Substitutions in an antibody Fv against 3-dehydroquinate dehydratase

The starting design is an antibody Fv, with a heavy chain (HC) and a light chain (LC), modelled on the enzyme 3-dehydroquinate dehydratase. All structures and outcomes here are computational predictions about the interface, not measurements.

Target sequence: MCILILRGPQADPAPLAPMQLPECAGRALRTLACADVDSLIAELHAAGGDAEVELVLLDSGDLPLSERSCALALRAAVDALPTPYIELHTDSDQELEPWLHAQHAPLAVVITPHDALRAYAMSLGIAARCLPSMHAPLRVAA

Starting design: VH: QVQLVQSGAEVKKPGASVKVSCKASGYDSKYSDIHWVRQAPGQRPEWMGWIFFLNGGTKYSQKFQDRVNLTRDTSASTVFMELINLRFEDTAIYYCIRLYFEAPWGQGTLVTVSS VL: EIVLTQSPLSLPVTLGQPASISCRSSQDLQRFGVPAMLNWFQQRPGQSPRRLIYKASNRDSGVPDRFSGSGSGTDFTLRISRVEAEDIGVYYCMQDLQYPLTFGQGTRLEIK

This is the structural model for those sequences.
């Protein structure tokens, strides 16, 4: 079971600290940096069918959402997600809702200008509070 | 509004292969993920896999992954499903589907495998 | 693989009367904070399937109000409040929570 971090092509340079964070609520952290918006949309669809993915952190950056076909395609991918997701924004203030009007609202929108480490820390903290406790990996100490 | 138009019915012998086309039309066709299912007579539909049209990314059902290949031609707005080493139990109607928004299905392509 | 089990498999009904179709999943179809990923399709004789309901209870555009979906977790129901002649066909539930996508066995709705 994992939390999937999807990074858009215009997302700020990845902070190393989120890659080194401990497990979040017993879940592994998996990061995919997408080369373009098309790959981001494809990875959202792939995550939608992945039984191991429990939550998506979407670090979208600037996306070409003024192109209507792109906005509709991203909305479709978001609306098809069977998991909650969190939007992260650091140096971009391009929140998705004004462009997508997705029916699948994010669990949270985290905006920390120029502070990607805080964005990831806050987002993982929210995920830990909202995801059900995973008792299957918990071992009872004898 | 979005239409999926498939190629015509095919009759094949056991051991042959078949390639079914699915042409997407409509405003967001380049961003479509196209799923393929088949339905044998009197049976439930069975998912075979999907392809993301723009980058060609695919995911296959484990049952079919050794025999099915999904490809696309971006200039023709068309995806293709190829099934190799056909058997009698592969006789079915094959559908291409876009599963979000209106969830349109293609009209279906009957593939008959007989000797 | 998620197994979906429909009941009944055959449903004879009188025109104007309600009909109810059950779908039971081998696994919970609802993840935290998200509606259950259960869909209902109608297949009229000789036609491609048509989606009626997505995410357990949302009607697709153009689907008559007499169709409704309900349920959560592992138990789901499609209801037709007043059956019409055009409703004849086979109804399938389908889950899109995870790959492979899977369908129920189908329920054949027939007019008595």
């Amino acid at each position: 079971m994992c939390i999937l971090i999807l990074r858009g092509p215009q997302a700020d340079p990845a902070p190393l600290a989120p890659m080194q964070l401990p497990e979040c609520a017993g879940r592994a952290l998996r990061t995919l940096a997408c080369a373009d918006v098309d790959s981001l949309i494809a990875e959202l669809h792939a995550a939608g069918g992945d039984a191991e993915v429990e939550l998506v952190l979407l670090d979208s950056g600037d996306l070409p959402l003024s192109e209507r076909s792109c906005a509709l395609a991203l909305r479709a991918a978001v609306d098809a997600l069977p998991t909650p997701y969190i939007e992260l924004h650091t140096d971009s203030d391009q929140e998705l809702e004004p462009w997508l009007h997705a029916q699948h609202a994010p669990l949270a929108v985290v905006i920390t200008p120029h502070d990607a480490l805080r964005a990831y820390a806050m987002s993982l903290g929210i995920a830990a509070r909202c995801l059900p406790s995973m008792h299957a990996p918990l071992r009872v100490a004898a | 509004q979005v239409q999926l138009v498939q190629s015509g019915a095919e009759v094949k012998k056991p051991g042959a292969s078949v390639k079914v086309s699915c042409k997407a039309s409509g405003y967001d066709s380049k961003y479509s993920d196209i799923h393929w299912v088949r339905q044998a007579p009197g049976q439930r539909p069975e998912w075979m896999g999907w392809i993301f049209f723009l980058n060609g990314g695919t995911k296959y059902s484990q049952k079919f992954q050794d025999r099915v290949n999904l490809t696309r031609d971006t200039s023709a707005s068309t995806v293709f499903m190829e099934l190799i080493n056909l058997r009698f139990e592969d006789t079915a109607i094959y559908y291409c589907i876009r599963l979000y928004f209106e969830a349109p299905w293609g009209q279906g392509t009957l593939v008959t495998v007989s000797s | 693989e998620i197994v979906l089990t429909q009941s009944p498999l055959s449903l004879p009904v009188t025109l104007g009367q309600p009909a109810s179709i059950s779908c039971r999943s081998s696994q919970d179809l609802q993840r935290f904070g998200v509606p259950a990923m259960l869909n209902w399709f109608q297949q009229r004789p000789g036609q491609s399937p048509r989606r009626l309901i997505y995410k357990a209870s949302n009607r697709d555009s153009g689907v008559p109000d007499r169709f409704s979906g309900s349920g959560s977790g592992t138990d789901f129901t499609l209801r037709i409040s007043r059956v019409e002649a055009e409703d004849i066909g086979v109804y399938y539930c389908m889950q899109d929570l995870q790959y492979p996508l899977t369908f129920g066995q189908g329920t054949r709705l027939e007019i008595k």

Numbering is sequential along each chain, and residues without an HC or LC label belong to the target. The HC lies across helices, with HC Asp33, Trp50, Phe52 and Tyr100 gathered around His45, and HC Tyr100 and Phe101 against Ala76. The LC mostly meets loops: LC Tyr99 rests on Gly49, and LC Val34 covers Pro82, Thr83, Pro84 and His104. Each candidate is built on the best design so far, the incumbent, and compared with it.

The first candidate is HC Y27W, in CDR-H1, where the tyrosine touches only Leu72. The substitution is predicted to boost binding, and this becomes the incumbent. The tryptophan keeps Leu72 and reaches Arg68 and Ser69 as well, so in this setting the larger ring probably helps by covering more surface.

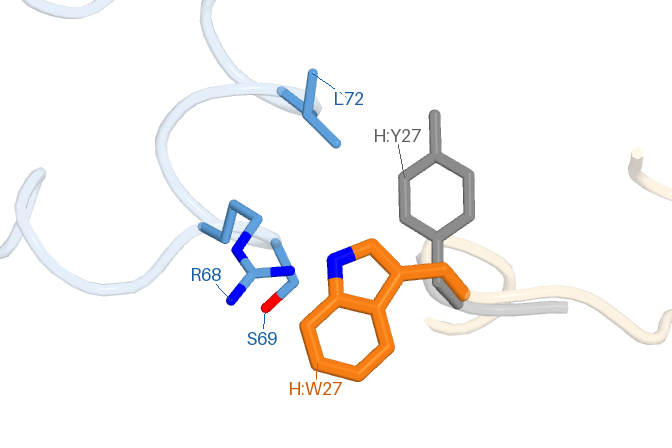
HC Y27W beside Arg68, Ser69 and Leu72, with the old side chain in gray, the new one in orange and target residues in blue. Only one of the repeated predictions is pictured each time, with dashes for its possible hydrogen bonds; some don't hold up in repeat predictions, and the text doesn't count them.

HC F101P + LC F32L + LC Y99R replaces three aromatic residues, which lie against Ala76, Cys130 and Gly49 respectively. Predicted affinity is much higher, and all three are carried forward. Each new side chain keeps the same partner, although LC Arg99 lacks the backbone hydrogen bond to Gly49 in this model. Elsewhere, HC Lys30 forms a salt bridge with Asp38, HC Tyr31 settles against that aspartate, and HC Tyr100 gains Asp79. A better overall seating may explain the gain, which cannot be assigned to any one substitution.

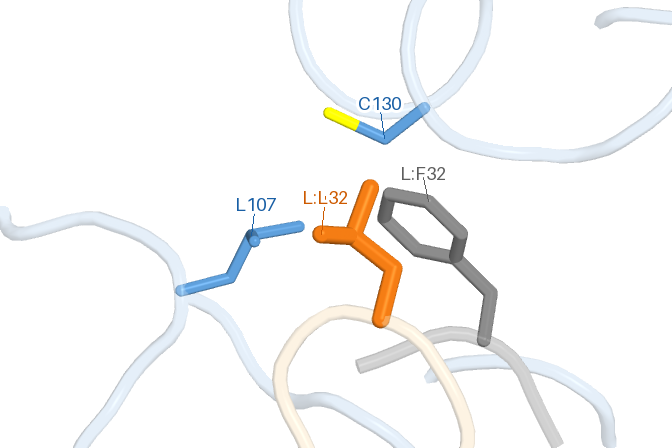
LC F32L with Leu107 and Cys130.

Next is LC V34I + LC M37V + LC Y54H. LC Val34 covers Pro82 to Pro84 and His104, LC Met37 grazes Asp79 to Pro82, and the framework residue LC Tyr54 leans on Gln103. The set is computed to be unfavorable and is dropped. LC Ile34 loses Pro82, which LC Val37 picks up, while LC His54 finds no lasting partner. Neighboring CDR-L1 residues also lose hydrogen bonds to Pro82 and His104, so the loop may fit less well.

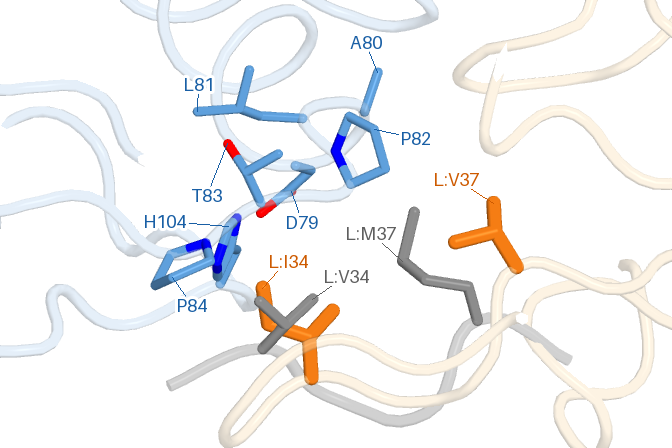
LC V34I and LC M37V with Asp79 through Pro84 and His104.

LC L32A shortens the CDR-L1 side chain that rests on Cys130. Predicted affinity is lower, and the leucine stays. Alanine no longer reaches Cys130 and only brushes Pro84. Because the substitution is made alone, it suggests that this position needs enough nonpolar bulk to span the gap to the target.

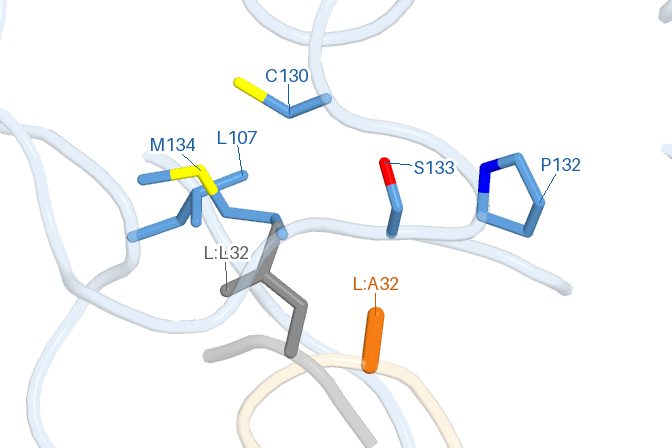
LC L32A with Leu107, Cys130 and Pro132 through Met134.

In HC Y100F + LC R31G + LC G33Q, the outgoing HC tyrosine lies over Ala76, Asp79 and Ala80, LC Arg31 hydrogen-bonds to the Pro82 backbone, and the backbone of LC Gly33 bonds to His104. The combination is predicted to diminish binding sharply, and the incumbent stands. The candidate cannot be placed reliably on the target, so there are no new contacts to interpret. Removing one glycine and adding another could reshape CDR-L1, but the lost tyrosine hydroxyl may also matter.

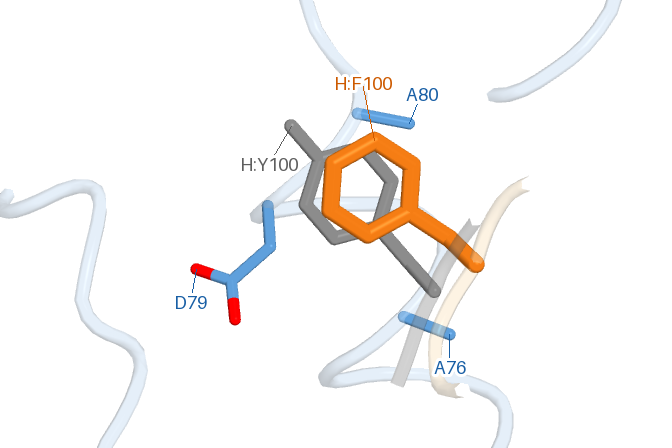
HC Y100F with Ala76, Asp79 and Ala80.

HC W27Y + HC S29A + HC Y100W touches two loops. HC Trp27 currently contacts Ser69 and Leu72, HC Ser29 has no consistent partner, and HC Tyr100 covers Ala76, Asp79 and Ala80. The result is computed to be favorable and takes over as the incumbent. HC Trp100 covers the same three residues and adds a hydrogen bond to the Ala76 backbone. An indole suits such a patch, since small alanines leave room for its flat face and its NH can reach a carbonyl. HC Asp33 also gains a hydrogen bond to His45, and LC Leu32 reaches Leu107. Neither HC Tyr27 nor HC Ala29 holds a steady contact, which makes HC Trp100 a plausible but unisolated source of the gain, and indicates that the earlier HC Trp27 contacts are dispensable.

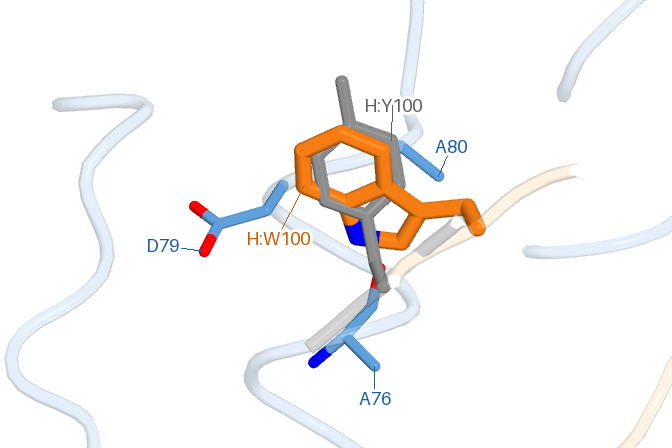
HC Y100W with Ala76, Asp79 and Ala80.

HC W100N + LC V34Y + LC L97Y alters that tryptophan, the valine over Pro82 to Pro84 and His104, and a CDR-L3 leucine that skims Gly49 and Pro82. Predicted affinity falls steeply, and none is kept. HC Asn100 retains only Ala80. LC Tyr34 bonds to the backbone of Ala105 and Leu107 but gives up Pro82 and Thr83, while LC Tyr97 rests on Pro82. The new hydrogen bonds apparently do not repay the lost packing and the lost bond from HC Asp33 to His45.

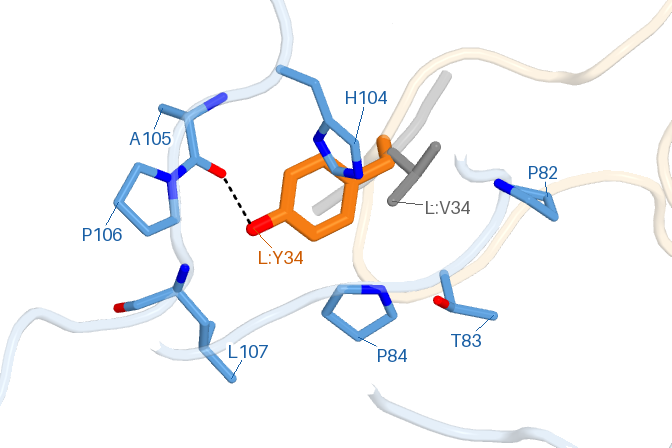
LC V34Y with Pro82 through Pro84 and His104 through Leu107.

The following candidate is HC W100Y + LC L32F + LC R99W. In the incumbent, HC Trp100 holds the Ala76 patch, LC Leu32 touches Leu107 and Cys130, and LC Arg99 hydrogen-bonds to the backbone at Ala46, Gly48 and Gly49. These substitutions are predicted to diminish binding and are set aside. HC Tyr100 keeps only Ala80, and LC Phe32 only Cys130. LC Trp99 packs against His45, Ala46 and Gly49 but loses the bonds to Ala46 and Gly48, where exposed backbone may suit arginine's several hydrogen-bond donors better. The salt bridge from HC Lys30 to Asp38 also disappears.

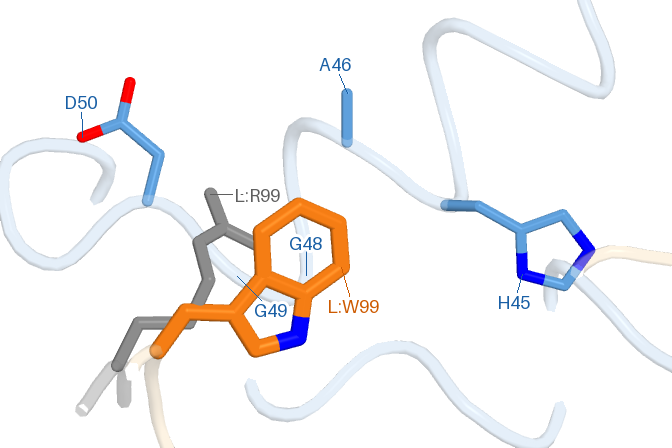
LC R99W with His45, Ala46 and Gly48 through Asp50.

HC D28G + HC W100Y + LC Q98R changes an aspartate with no regular contact, the tryptophan on the Ala76 patch, and a glutamine against Ala51. Predicted affinity is essentially unchanged, so the incumbent remains. The Fv shifts on the target: HC Gly28 grazes Ser69, LC Arg98 has no stable contact, and HC Tyr100 covers all three patch residues without the backbone bond. HC Tyr27 gains Arg68 and Ser69, perhaps offsetting losses at His45, Ala46 and Leu107. Tyrosine can thus serve at HC 100 in some settings.

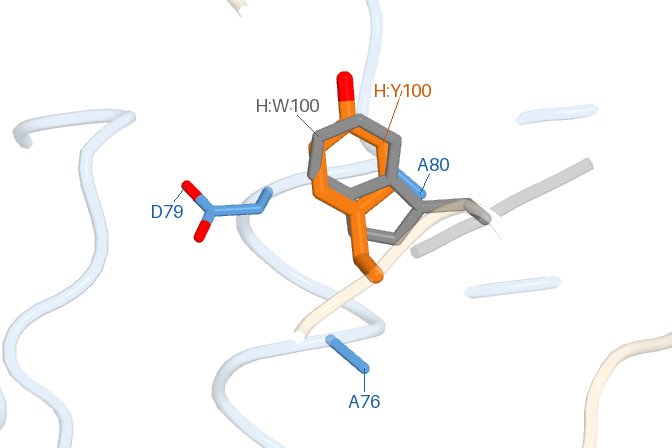
HC W100Y with Ala76, Asp79 and Ala80.

In HC Y31L + LC R31K + LC L32R, the original HC tyrosine bonds to Asp38 and packs against it, Ile41 and Ala73. LC Arg31 lies loosely near Val53, Glu54 and Pro82 to Pro84, and LC Leu32 sits on Leu107 and Cys130. The trio is computed to be unfavorable and is not retained. HC Leu31 makes no steady contact. LC Lys31 and LC Arg32 bond to the backbone of Val53 and Cys130 respectively, but the Leu107 contact goes, and HC Trp100 loses Ala76. Losing a ring that touches two helices is one likely cost.

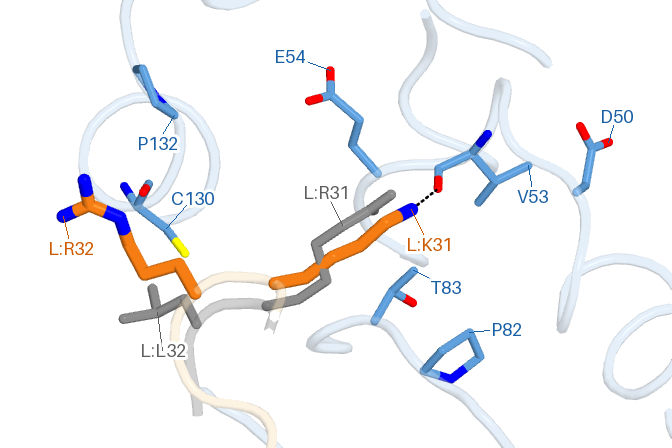
LC R31K and LC L32R with Val53, Glu54, Pro82, Thr83 and Cys130.

HC D33E lengthens the acidic side chain that packs against and hydrogen-bonds to His45. It is computed to be neutral, and the aspartate is kept. Glutamate makes the same contacts, suggesting that the histidine accepts a carboxylate at either length.

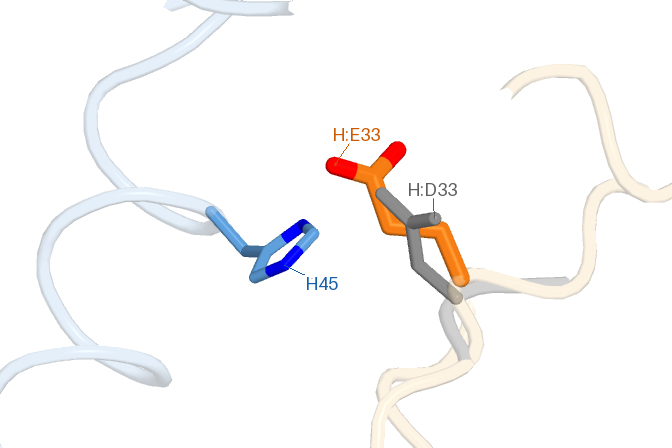
HC D33E with His45.

LC L32N puts a polar residue of similar size in place of the leucine on Leu107 and Cys130. This is predicted to diminish binding, leaving the incumbent in place. Asparagine still touches Cys130 and even bonds to its backbone, but loses Leu107. Together with the alanine result, this points to nonpolar packing being worth more here than an added hydrogen bond.

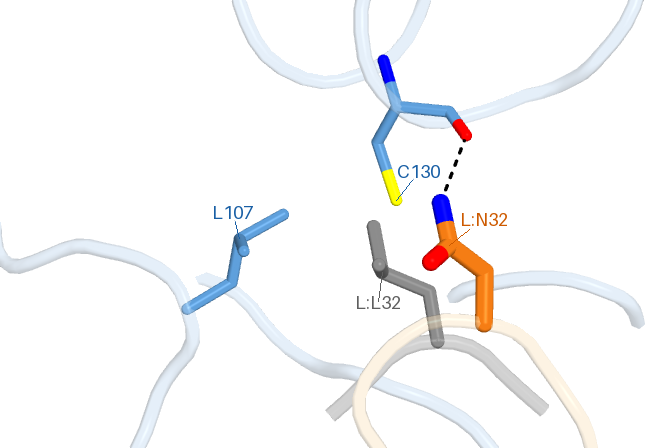
LC L32N with Leu107 and Cys130.

HC K30Y + LC R31N + LC V34S replaces the lysine paired with Asp38, the loosely placed arginine, and the valine covering Pro82 to Pro84 and His104. Predicted affinity is far lower, and the candidate is discarded. Each newcomer makes a hydrogen bond: HC Tyr30 to Asp38, LC Asn31 to the Pro82 backbone, and LC Ser34 to the Thr83 backbone. These seem poor compensation for a salt bridge and the valine's packing, especially as the HC hydrogen bonds to His45 and Ala76 are also lost.

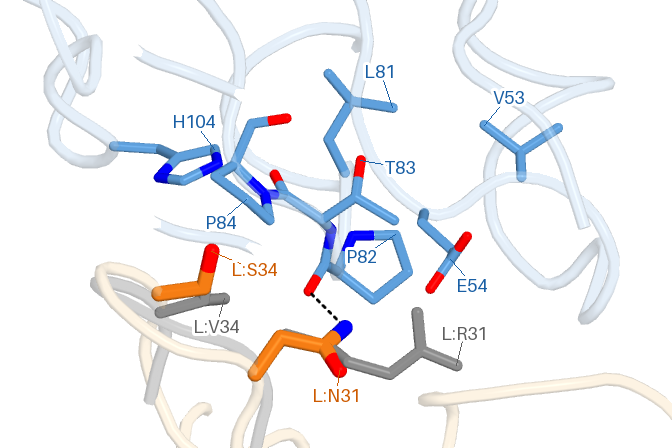
LC V34S and LC R31N with Val53, Glu54, Leu81 through Pro84 and His104.

HC D33N + HC W50M + HC L54F changes the aspartate on His45, the CDR-H2 tryptophan on His45 and Ala46, and the leucine on Asp38. The combination is computed to be unfavorable and is not adopted. HC Asn33 preserves the His45 contacts and HC Phe54 adds Ser39, but HC Met50 has no lasting hold on the target. HC Phe52 trades Ala42 for Ala46, and HC Trp100 loses Ala76. The missing ring beside His45 is a reasonable suspect, though it is not tested alone.

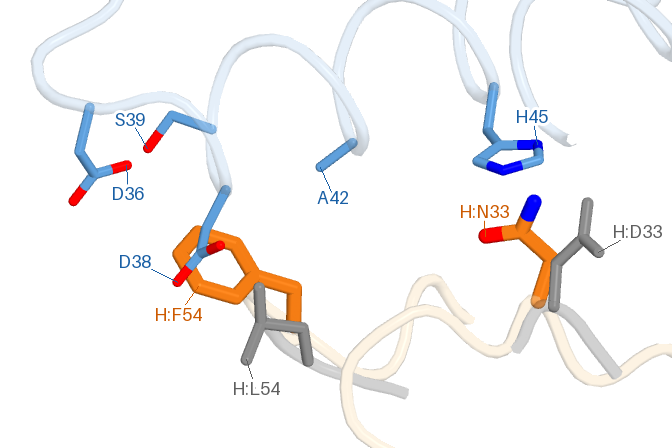
HC L54F and HC D33N with Asp38, Ser39, Ala42 and His45.

The best design overall is the incumbent established by HC W27Y + HC S29A + HC Y100W. With HC Tyr27 restored, it differs from the start by HC S29A + HC Y100W + HC F101P + LC F32L + LC Y99R. Its predicted affinity is much higher than the starting design's, and its interface is modelled with confidence.

Final design: VH: QVQLVQSGAEVKKPGASVKVSCKASGYDAKYSDIHWVRQAPGQRPEWMGWIFFLNGGTKYSQKFQDRVNLTRDTSASTVFMELINLRFEDTAIYYCIRLWPEAPWGQGTLVTVSS VL: EIVLTQSPLSLPVTLGQPASISCRSSQDLQRLGVPAMLNWFQQRPGQSPRRLIYKASNRDSGVPDRFSGSGSGTDFTLRISRVEAEDIGVYYCMQDLQRPLTFGQGTRLEIK

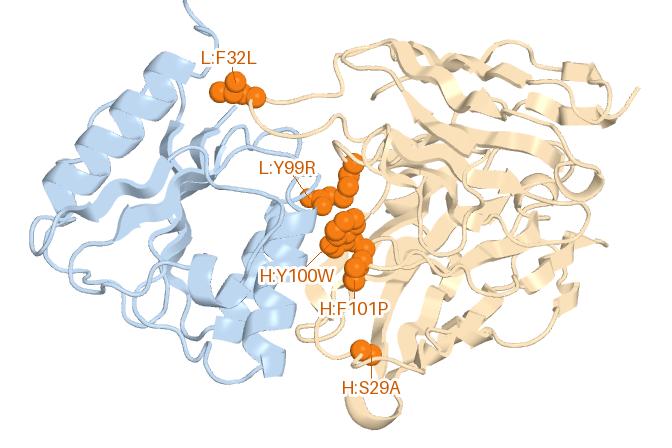
The whole final complex, with the target in pale blue, the binder in pale orange and side chains that differ from the start as orange spheres.

On the target's helices, the predictions favor aromatic packing supported by a few polar contacts: HC Trp50 and Phe52 around His45, aspartate or glutamate at HC 33 bonding to it, HC Lys30 and Tyr31 at Asp38, and a large ring at HC 100, preferably tryptophan, over Ala76, Asp79 and Ala80. On the LC side, they favor leucine at LC 32 against Leu107 and Cys130, compact valine at LC 34 over Pro82 to Pro84 and His104, and arginine at LC 99 along the backbone from Ala46 to Gly49. The evidence is most direct at LC 32 and HC 33, while the other preferences rest on modelled contacts and grouped substitutions. The predictions argue against shrinking LC 32 or making it polar, removing the rings at HC 31, 50 or 100, and trading established packing for extra hydrogen bonds.